# Designing a nanobody against holo-[acyl-carrier-protein] synthase

The target is holo-[acyl-carrier-protein] synthase from Eubacteriales: MIVGVGTDIVEINRMERICSRQHSLERIFHVQERMLAANDYSKAAGNFAVKEAVVKVFGTGFRQCEPNEIEVGRDSFGKPYVVLHGNAKKQAEQLGIDRIYVSISNTKSVAIGFAVGERKDEIYNDQCRNAED

The starting nanobody, numbered sequentially along its chain: QVQLVESGGGLVQAGGSLRLSCAASRSTFIFAEMGWYRQAPGKQRELVADIFSFGLADYADSVKGRFTIARDNAKNTAYLQMNSLKPEDTAVYYCNARKGYFSPNGLWGQGTQVTVSS

The two are predicted to dock like this:
């Protein structure tokens, strides 16, 4: 079942200042993201928009995790996905979130991130309720 | 309605210090970003300093090492400590706050004048 949805919009033109500075790059991006973020500000903006979307699914923003704990990767076809680390992972577990699906869209000026949190349905014991049957 | 209330501007001699404050009145949420921009006569408004709700700060190159930005999330207030002030720091300083990180547009204060005399 869907636990939550999040979306966010990020201005690409502001990424250069963040991505060109090692301290900021490290605070915002997971080590696996940093080469991409330093070299492609549109994709860096997309990755950050996804991180914001994910914490909206959590409902807490970055109060209980840091942005670099939400790794945004791309598969061989360029499809984005997330890997959670540290406190972000703990928060997803506490909320019962088993999967997070993400998507990214861009213009020349903004990136949009979208996230859906899913909890696997538990087999509930209907045998405790009679069909009156 | 949320308003940004700026204080701490004024006239100071070169080498002096000022501390600006910006408080979000009647806010029920924590802004993702708070910071200051400045505009001197005939010039474009430029970023001075910005701070994320998770504590990461960003500074214009011209103020690094002289200015320090901080925030108190519980009070939804940002502070700019301006040391070693120079005549070229003379400008109207505007508080800015954004609900989303790197989001377009934000809430602006009315501005406070900072004048640095040589």
């Amino acid at each position: 079942m869907i636990v939550g949805v999040g979306t966010d919009i990020v201005e690409i033109n502001r990424m250069e200042r963040i991505c060109s500075r090692q301290h900021s790059l490290e605070r915002i991006f997971h080590v696996q993201e940093r080469m991409l973020a330093a070299n492609d500000y549109s994709k860096a903006a997309g990755n950050f928009a996804v991180k914001e979307a994910v914490v909206k699914v959590f409902g807490t923003g970055f109060r209980q995790c840091e942005p670099n704990e939400i790794e945004v990767g791309r598969d061989s076809f360029g499809k984005p996905y997330v890997v959670l680390h540290g406190n972000a992972k703990k928060q997803a577990e506490q909320l019962g979130i088993d999967r997070i699906y993400v998507s990214i869209s861009n213009t020349k000026s903004v990136a949009i991130g979208f996230a859906v949190g899913e909890r696997k349905d538990e087999i509930y014991n209907d045998q405790c309720r009679n069909a009156e049957d | 309605q949320v308003q940004l209330v700026e204080s701490g501007g004024g006239l100071v001699q070169a080498g002096g210090s000022l501390r600006l404050s910006c408080a979000a009145s009647r806010s029920t949420f924590i802004f993702a970003e708070m910071g200051w921009y400045r505009q001197a006569p005939g010039k474009q408004r430029e970023l001075v300093a910005d701070i994320f709700s998770f504590g990461l700060a960003d500074y214009a190159d011209s103020v690094k090492g002289r200015f320090t930005i901080a925030r108190d999330n519980a009070k939804n207030t940002a502070y700019l400590q301006m040391n070693s002030l120079k005549p070229e720091d003379t400008a109207v300083y505007y508080c800015n706050a954004r609900k989303g990180y790197f989001s377009p547009n934000g809430l602006w204060g009315q501005g406070t004048q900072v004048t640095v005399s040589s």

Every structure here, like every gain, loss or tie in binding, is computed rather than measured.

## The CDR2 and CDR3 contacts

Q: What affinity change is expected for the binder mutant F52->N + L56->I + Y59->R?

A: A large predicted decrease. In the starting CDR2, F52 rests on target I18, L56 lies against target S24, R27 and I28, and Y59 makes backbone hydrogen bonds to target R17 and R21. The mutant cannot be placed reliably on the target, and no single mutation can be blamed.

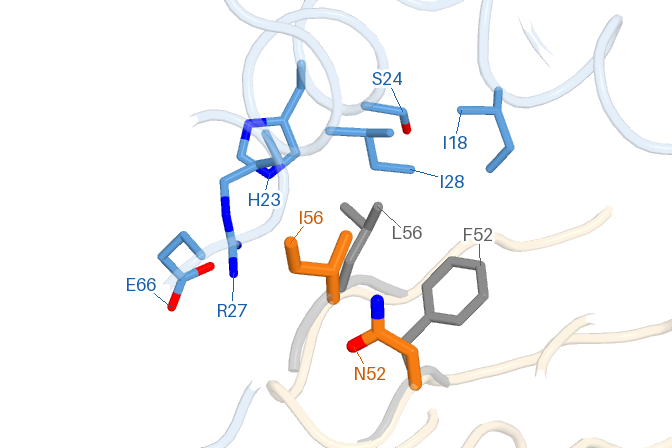
L56->I and F52->N, overlaid on the earlier pose near target I18, S24, R27 and I28, with old side chains gray, new ones orange and target residues blue. The close-ups each come from a single predicted structure, whose polar contacts are dashed; the text counts only contacts that most of the models share.

Q: I'm worried Y101->S might wreck binding. Should I be?

A: No, binding is predicted to improve, and this mutant becomes the current lead. The CDR3 tyrosine lies against target F48, E52 and F62. Serine keeps the F48 contact and the backbone hydrogen bond to E52, and adds a side-chain bond to that glutamate. A smaller residue may fit better here.

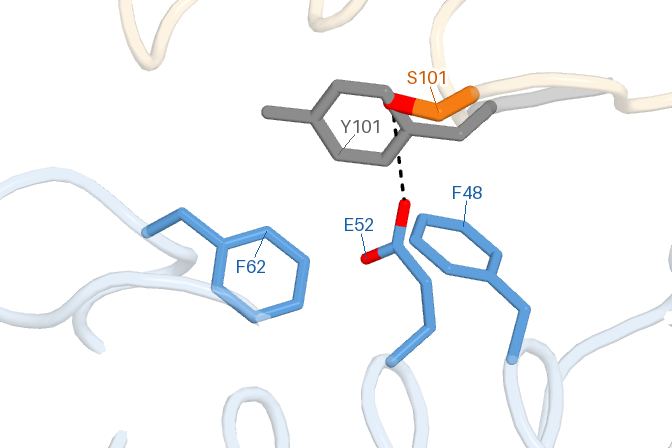
Y101->S beside target F48, E52 and F62.

Q: Would you keep or drop F54->W + S101->Y + S103->G?

A: Drop it; predicted binding suffers. Tryptophan reaches target F48 but loses phenylalanine's contact with target I28 and backbone hydrogen bond to target R27. Binder position 103 only grazes the target either way. Restoring Y101 undoes the previous gain, so tryptophan's own effect is uncertain.

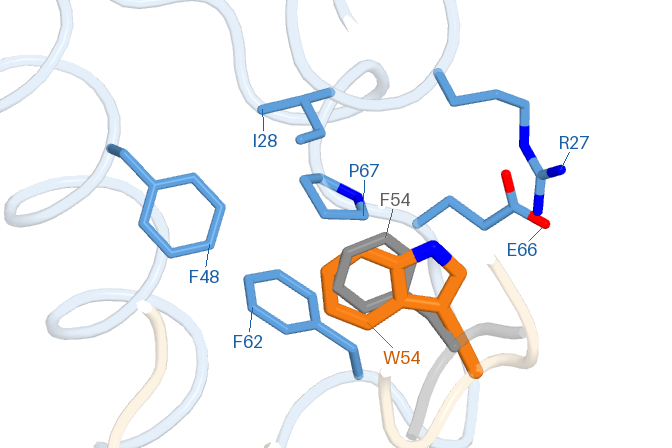
F54->W among target R27, I28, F48, F62 and P67.

Q: By your best estimate, does F54->H strengthen, weaken or preserve binding?

A: It greatly weakens it, by this estimate. Histidine keeps the backbone bond to target R27 and the contact with target P67, but loses target I28 and F62. Its smaller, more polar ring probably covers this hydrophobic patch poorly.

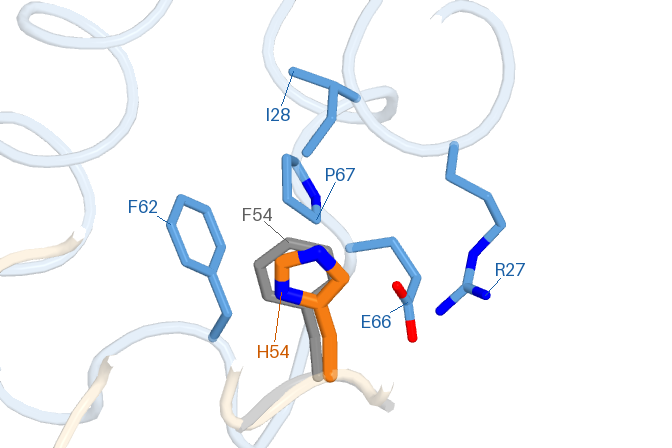
F54->H near target R27, I28, F62 and P67.

Q: Is this binder improved by F102->I?

A: It appears not; predicted binding is far worse. Binder F102 nestles among target V10, R14, M15, I18, I28 and F48, with its backbone bonded to that of target E11. Isoleucine instead meets target D8 and I9 in a shifted pose, suggesting that the ring anchors CDR3.

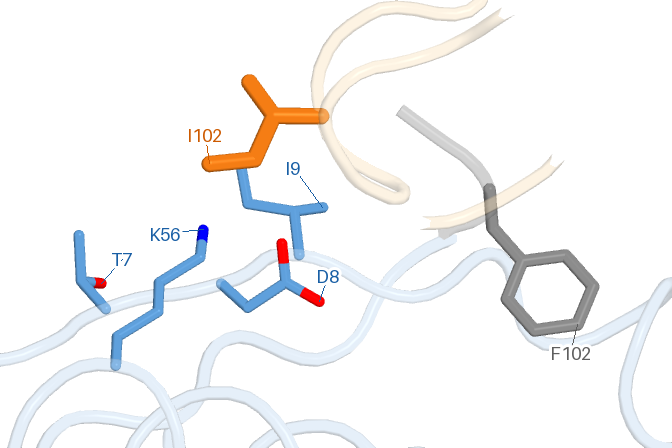
F102->I near target D8 and I9, with the old binder overlaid on the new pose.

Q: Does K99->A + S101->Y + P104->E give better affinity than the current lead has?

A: No, predicted affinity is poorer. Binder position 99 has no lasting contact either way, and tyrosine lacks serine's hydrogen bonds to target E52. Replacing P104 gives up contact with target I9 and puts a negative charge beside target E11. Both repulsion and the restored tyrosine may contribute.

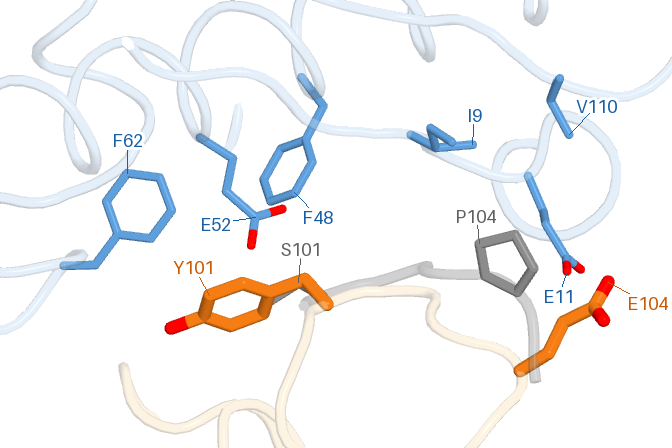
S101->Y and P104->E near target I9, E11, F48, E52 and F62.

## In and around the loop contacts

Q: What affinity change is expected for A57->I?

A: A predicted increase, so I57 joins S101 in the current lead. Neither alanine nor isoleucine at this CDR2 position touches the target consistently, and the contacts do not explain the gain.

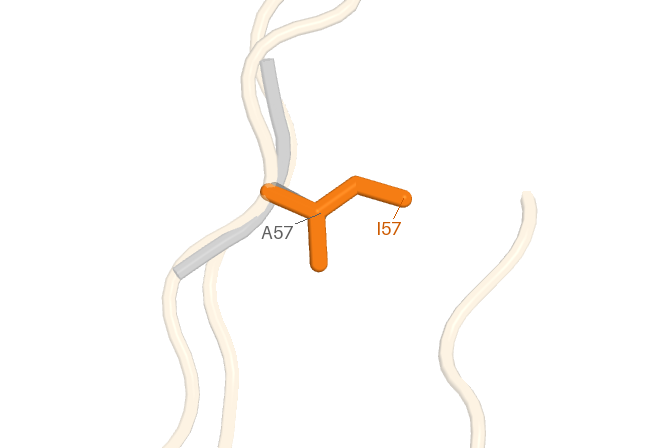
A57->I, with no target residue near enough to draw.

Q: Should I worry that A32->G + Y59->L + S101->P might wreck binding?

A: No, it is predicted to enhance it, and all three mutations enter the current lead. Glycine in CDR1 gives up a faint contact with target E52. Leucine keeps the backbone bond to target R17 but not R21. Proline stays against target F48 but, lacking a backbone NH, loses the bond to target E52. These losses do not explain the gain, and no one mutation can take the credit.

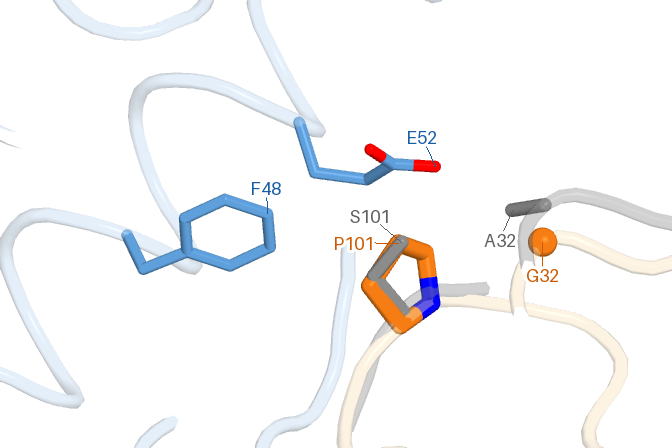
S101->P and A32->G beside target F48 and E52.

Q: Would you keep G100->A or drop it?

A: Either way; predicted binding hardly shifts, and the current lead retains G100. The added methyl turns a glancing contact with target E52 into a closer one, while binder F54 loses a contact it now has with target F48. The two changes may cancel.

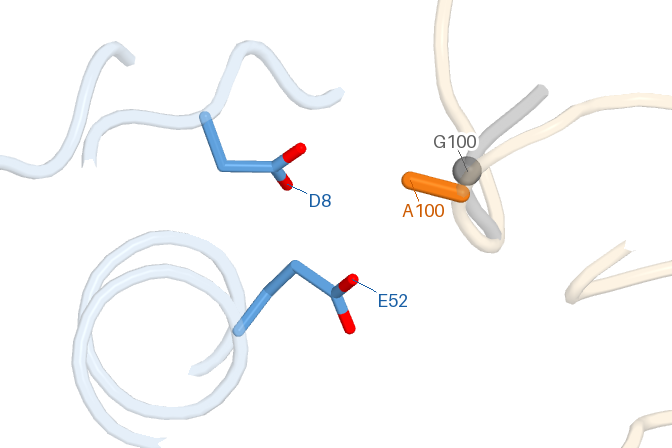
G100->A near target D8 and E52.

## The pocket around binder position 102

Q: Would you estimate that F102->Y strengthens, weakens or preserves binding?

A: It weakens it sharply, by this estimate. Tyrosine retains the backbone bond to target E11 and most of the pocket contacts, losing target V10. That small difference hardly accounts for the drop; burying a hydroxyl among mostly nonpolar side chains may be the real cost.

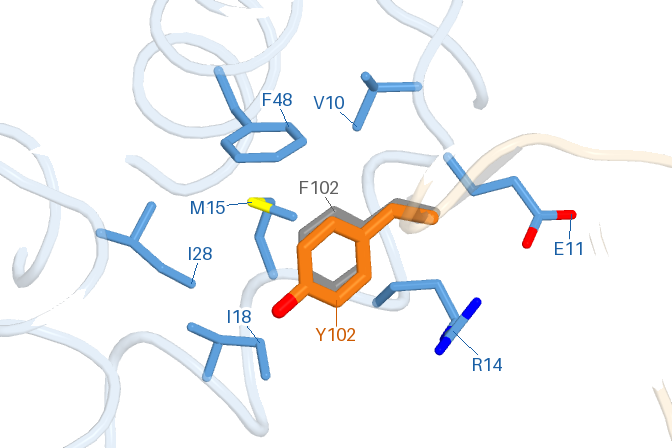
F102->Y among target V10, M15, I18, I28 and F48.

Q: Is the current lead, which now carries P101, improved by F102->I?

A: It appears not; predicted binding worsens. This time isoleucine stays in the pocket and keeps the bond to target E11, but misses target I28. Hydrophobicity alone seems insufficient without the reach of phenylalanine's ring.

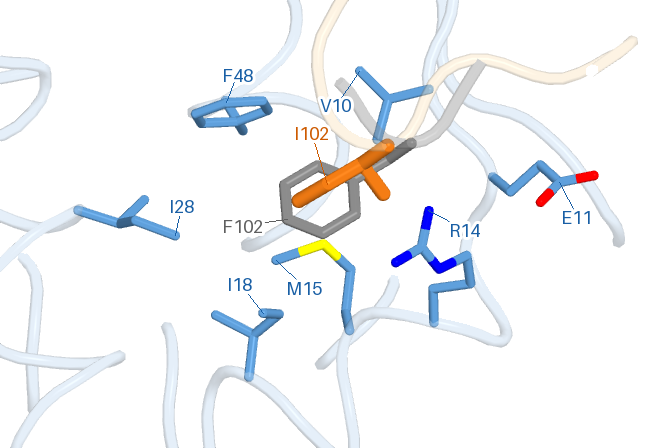
F102->I among target V10, M15, I18, I28 and F48.

## CDR2, the target's arginines and the neighboring patch

Q: Does D50->L give better affinity than the current lead has?

A: No, predicted affinity is about equal, and D50 stays. Aspartate forms a salt bridge with target R14, which leucine merely brushes. The bridge seems dispensable, perhaps because binder E33 also pairs with that arginine.

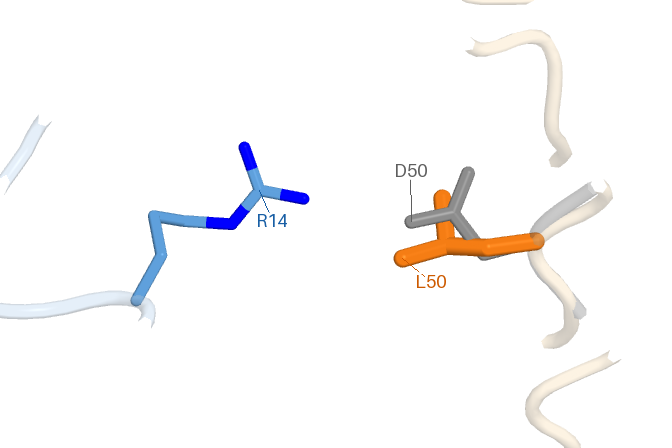
D50->L beside target R14.

Q: How is affinity expected to change with D50->Q + D58->W + P104->R?

A: It is predicted to fall. Both aspartates lose their salt bridges, to target R14 and R17 respectively. Glutamine hydrogen-bonds to target R17, tryptophan spreads over target R17, I18 and R21, and arginine keeps target E11 but loses I9. Removing two acids and adding a base probably suits this arginine-rich surface poorly, though the effects cannot be separated.

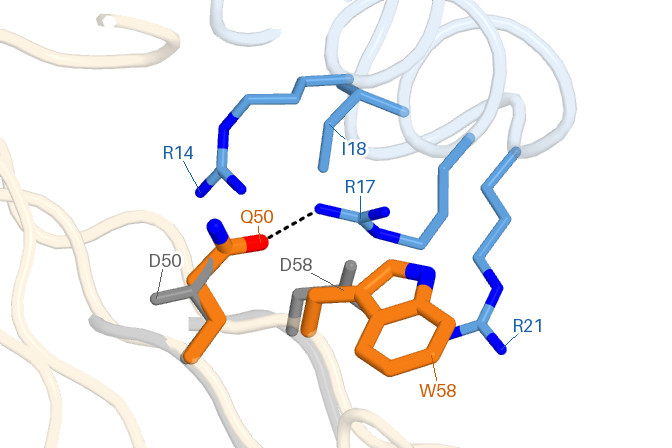
D58->W and D50->Q near target R14, R17, I18 and R21.

Q: I'm worried D58->G might wreck binding. Should I be?

A: Yes, binding is predicted to worsen greatly. Aspartate both lies against target R17 and pairs with its charge, whereas glycine only skims target R21. Binder L47 also loses target R17, so D58 may help hold that arginine in place. Glycine could loosen the binder's backbone as well.

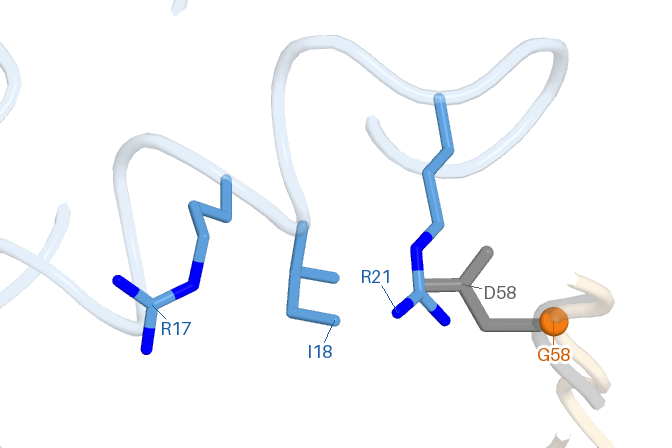
D58->G near target R17, I18 and R21.

Q: Is F54->N one to keep or drop?

A: Drop it; predicted binding suffers badly. Phenylalanine covers target I28, F48, F62 and P67 and makes a backbone bond to target R27. Asparagine manages only faint contact with target R27, E66 and P67. As with histidine, a polar replacement seems to leave the patch uncovered.

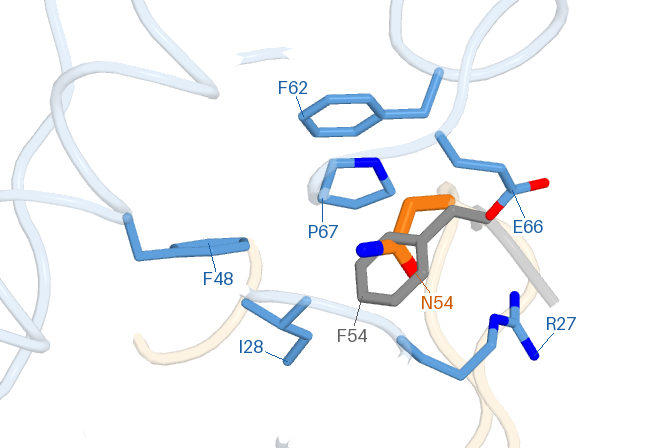
F54->N near target R27, I28, F48, F62 and P67.

Q: What is your best estimate for D58->I: stronger, weaker or unchanged binding?

A: Weaker, by this estimate. Isoleucine rests against target R17, I18 and R21 but cannot form aspartate's salt bridge. Binder E33 and D50 pair with target R17 instead, while binder D61 loses its bridge to target R21. The new contacts may explain why isoleucine costs less than glycine.

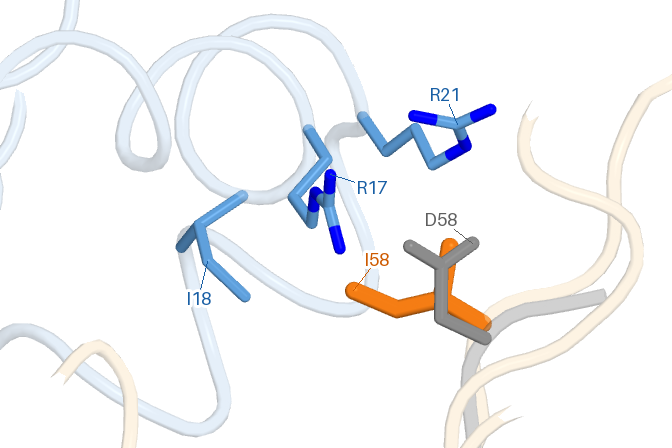
D58->I beside target R17, I18 and R21.

## What the target wants

The best design carries A32->G + A57->I + Y59->L + Y101->P and is predicted to bind far better than the start, with a confidently modelled interface: QVQLVESGGGLVQAGGSLRLSCAASRSTFIFGEMGWYRQAPGKQRELVADIFSFGLIDLADSVKGRFTIARDNAKNTAYLQMNSLKPEDTAVYYCNARKGPFSPNGLWGQGTQVTVSS

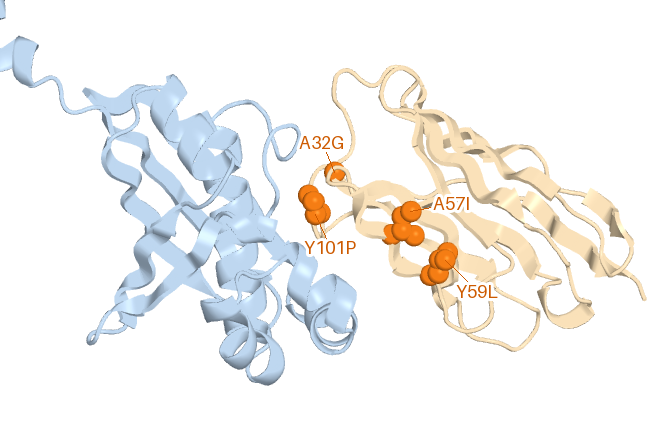
The final complex, with the target pale blue, the binder pale orange and side chains that differ from the start as orange spheres.

The predictions favor two phenylalanine anchors. Binder F102 fills the pocket lined by target V10, R14, M15, I18, I28 and F48, and binder F54 covers target I28, F48, F62 and P67. They also favor aspartate at binder position 58, facing target R17, while the salt bridge from binder D50 appears optional.

Around these anchors, serine is preferred to tyrosine at binder position 101, and proline does better still in the company of G32 and L59. Binder I57 is favored despite having no steady target contact.

The same predictions advise against smaller polar residues at binder position 54, tyrosine or isoleucine at 102, and removing the acid at 58. Charged replacements for binder P104 also look unpromising, though they appear only alongside other mutations.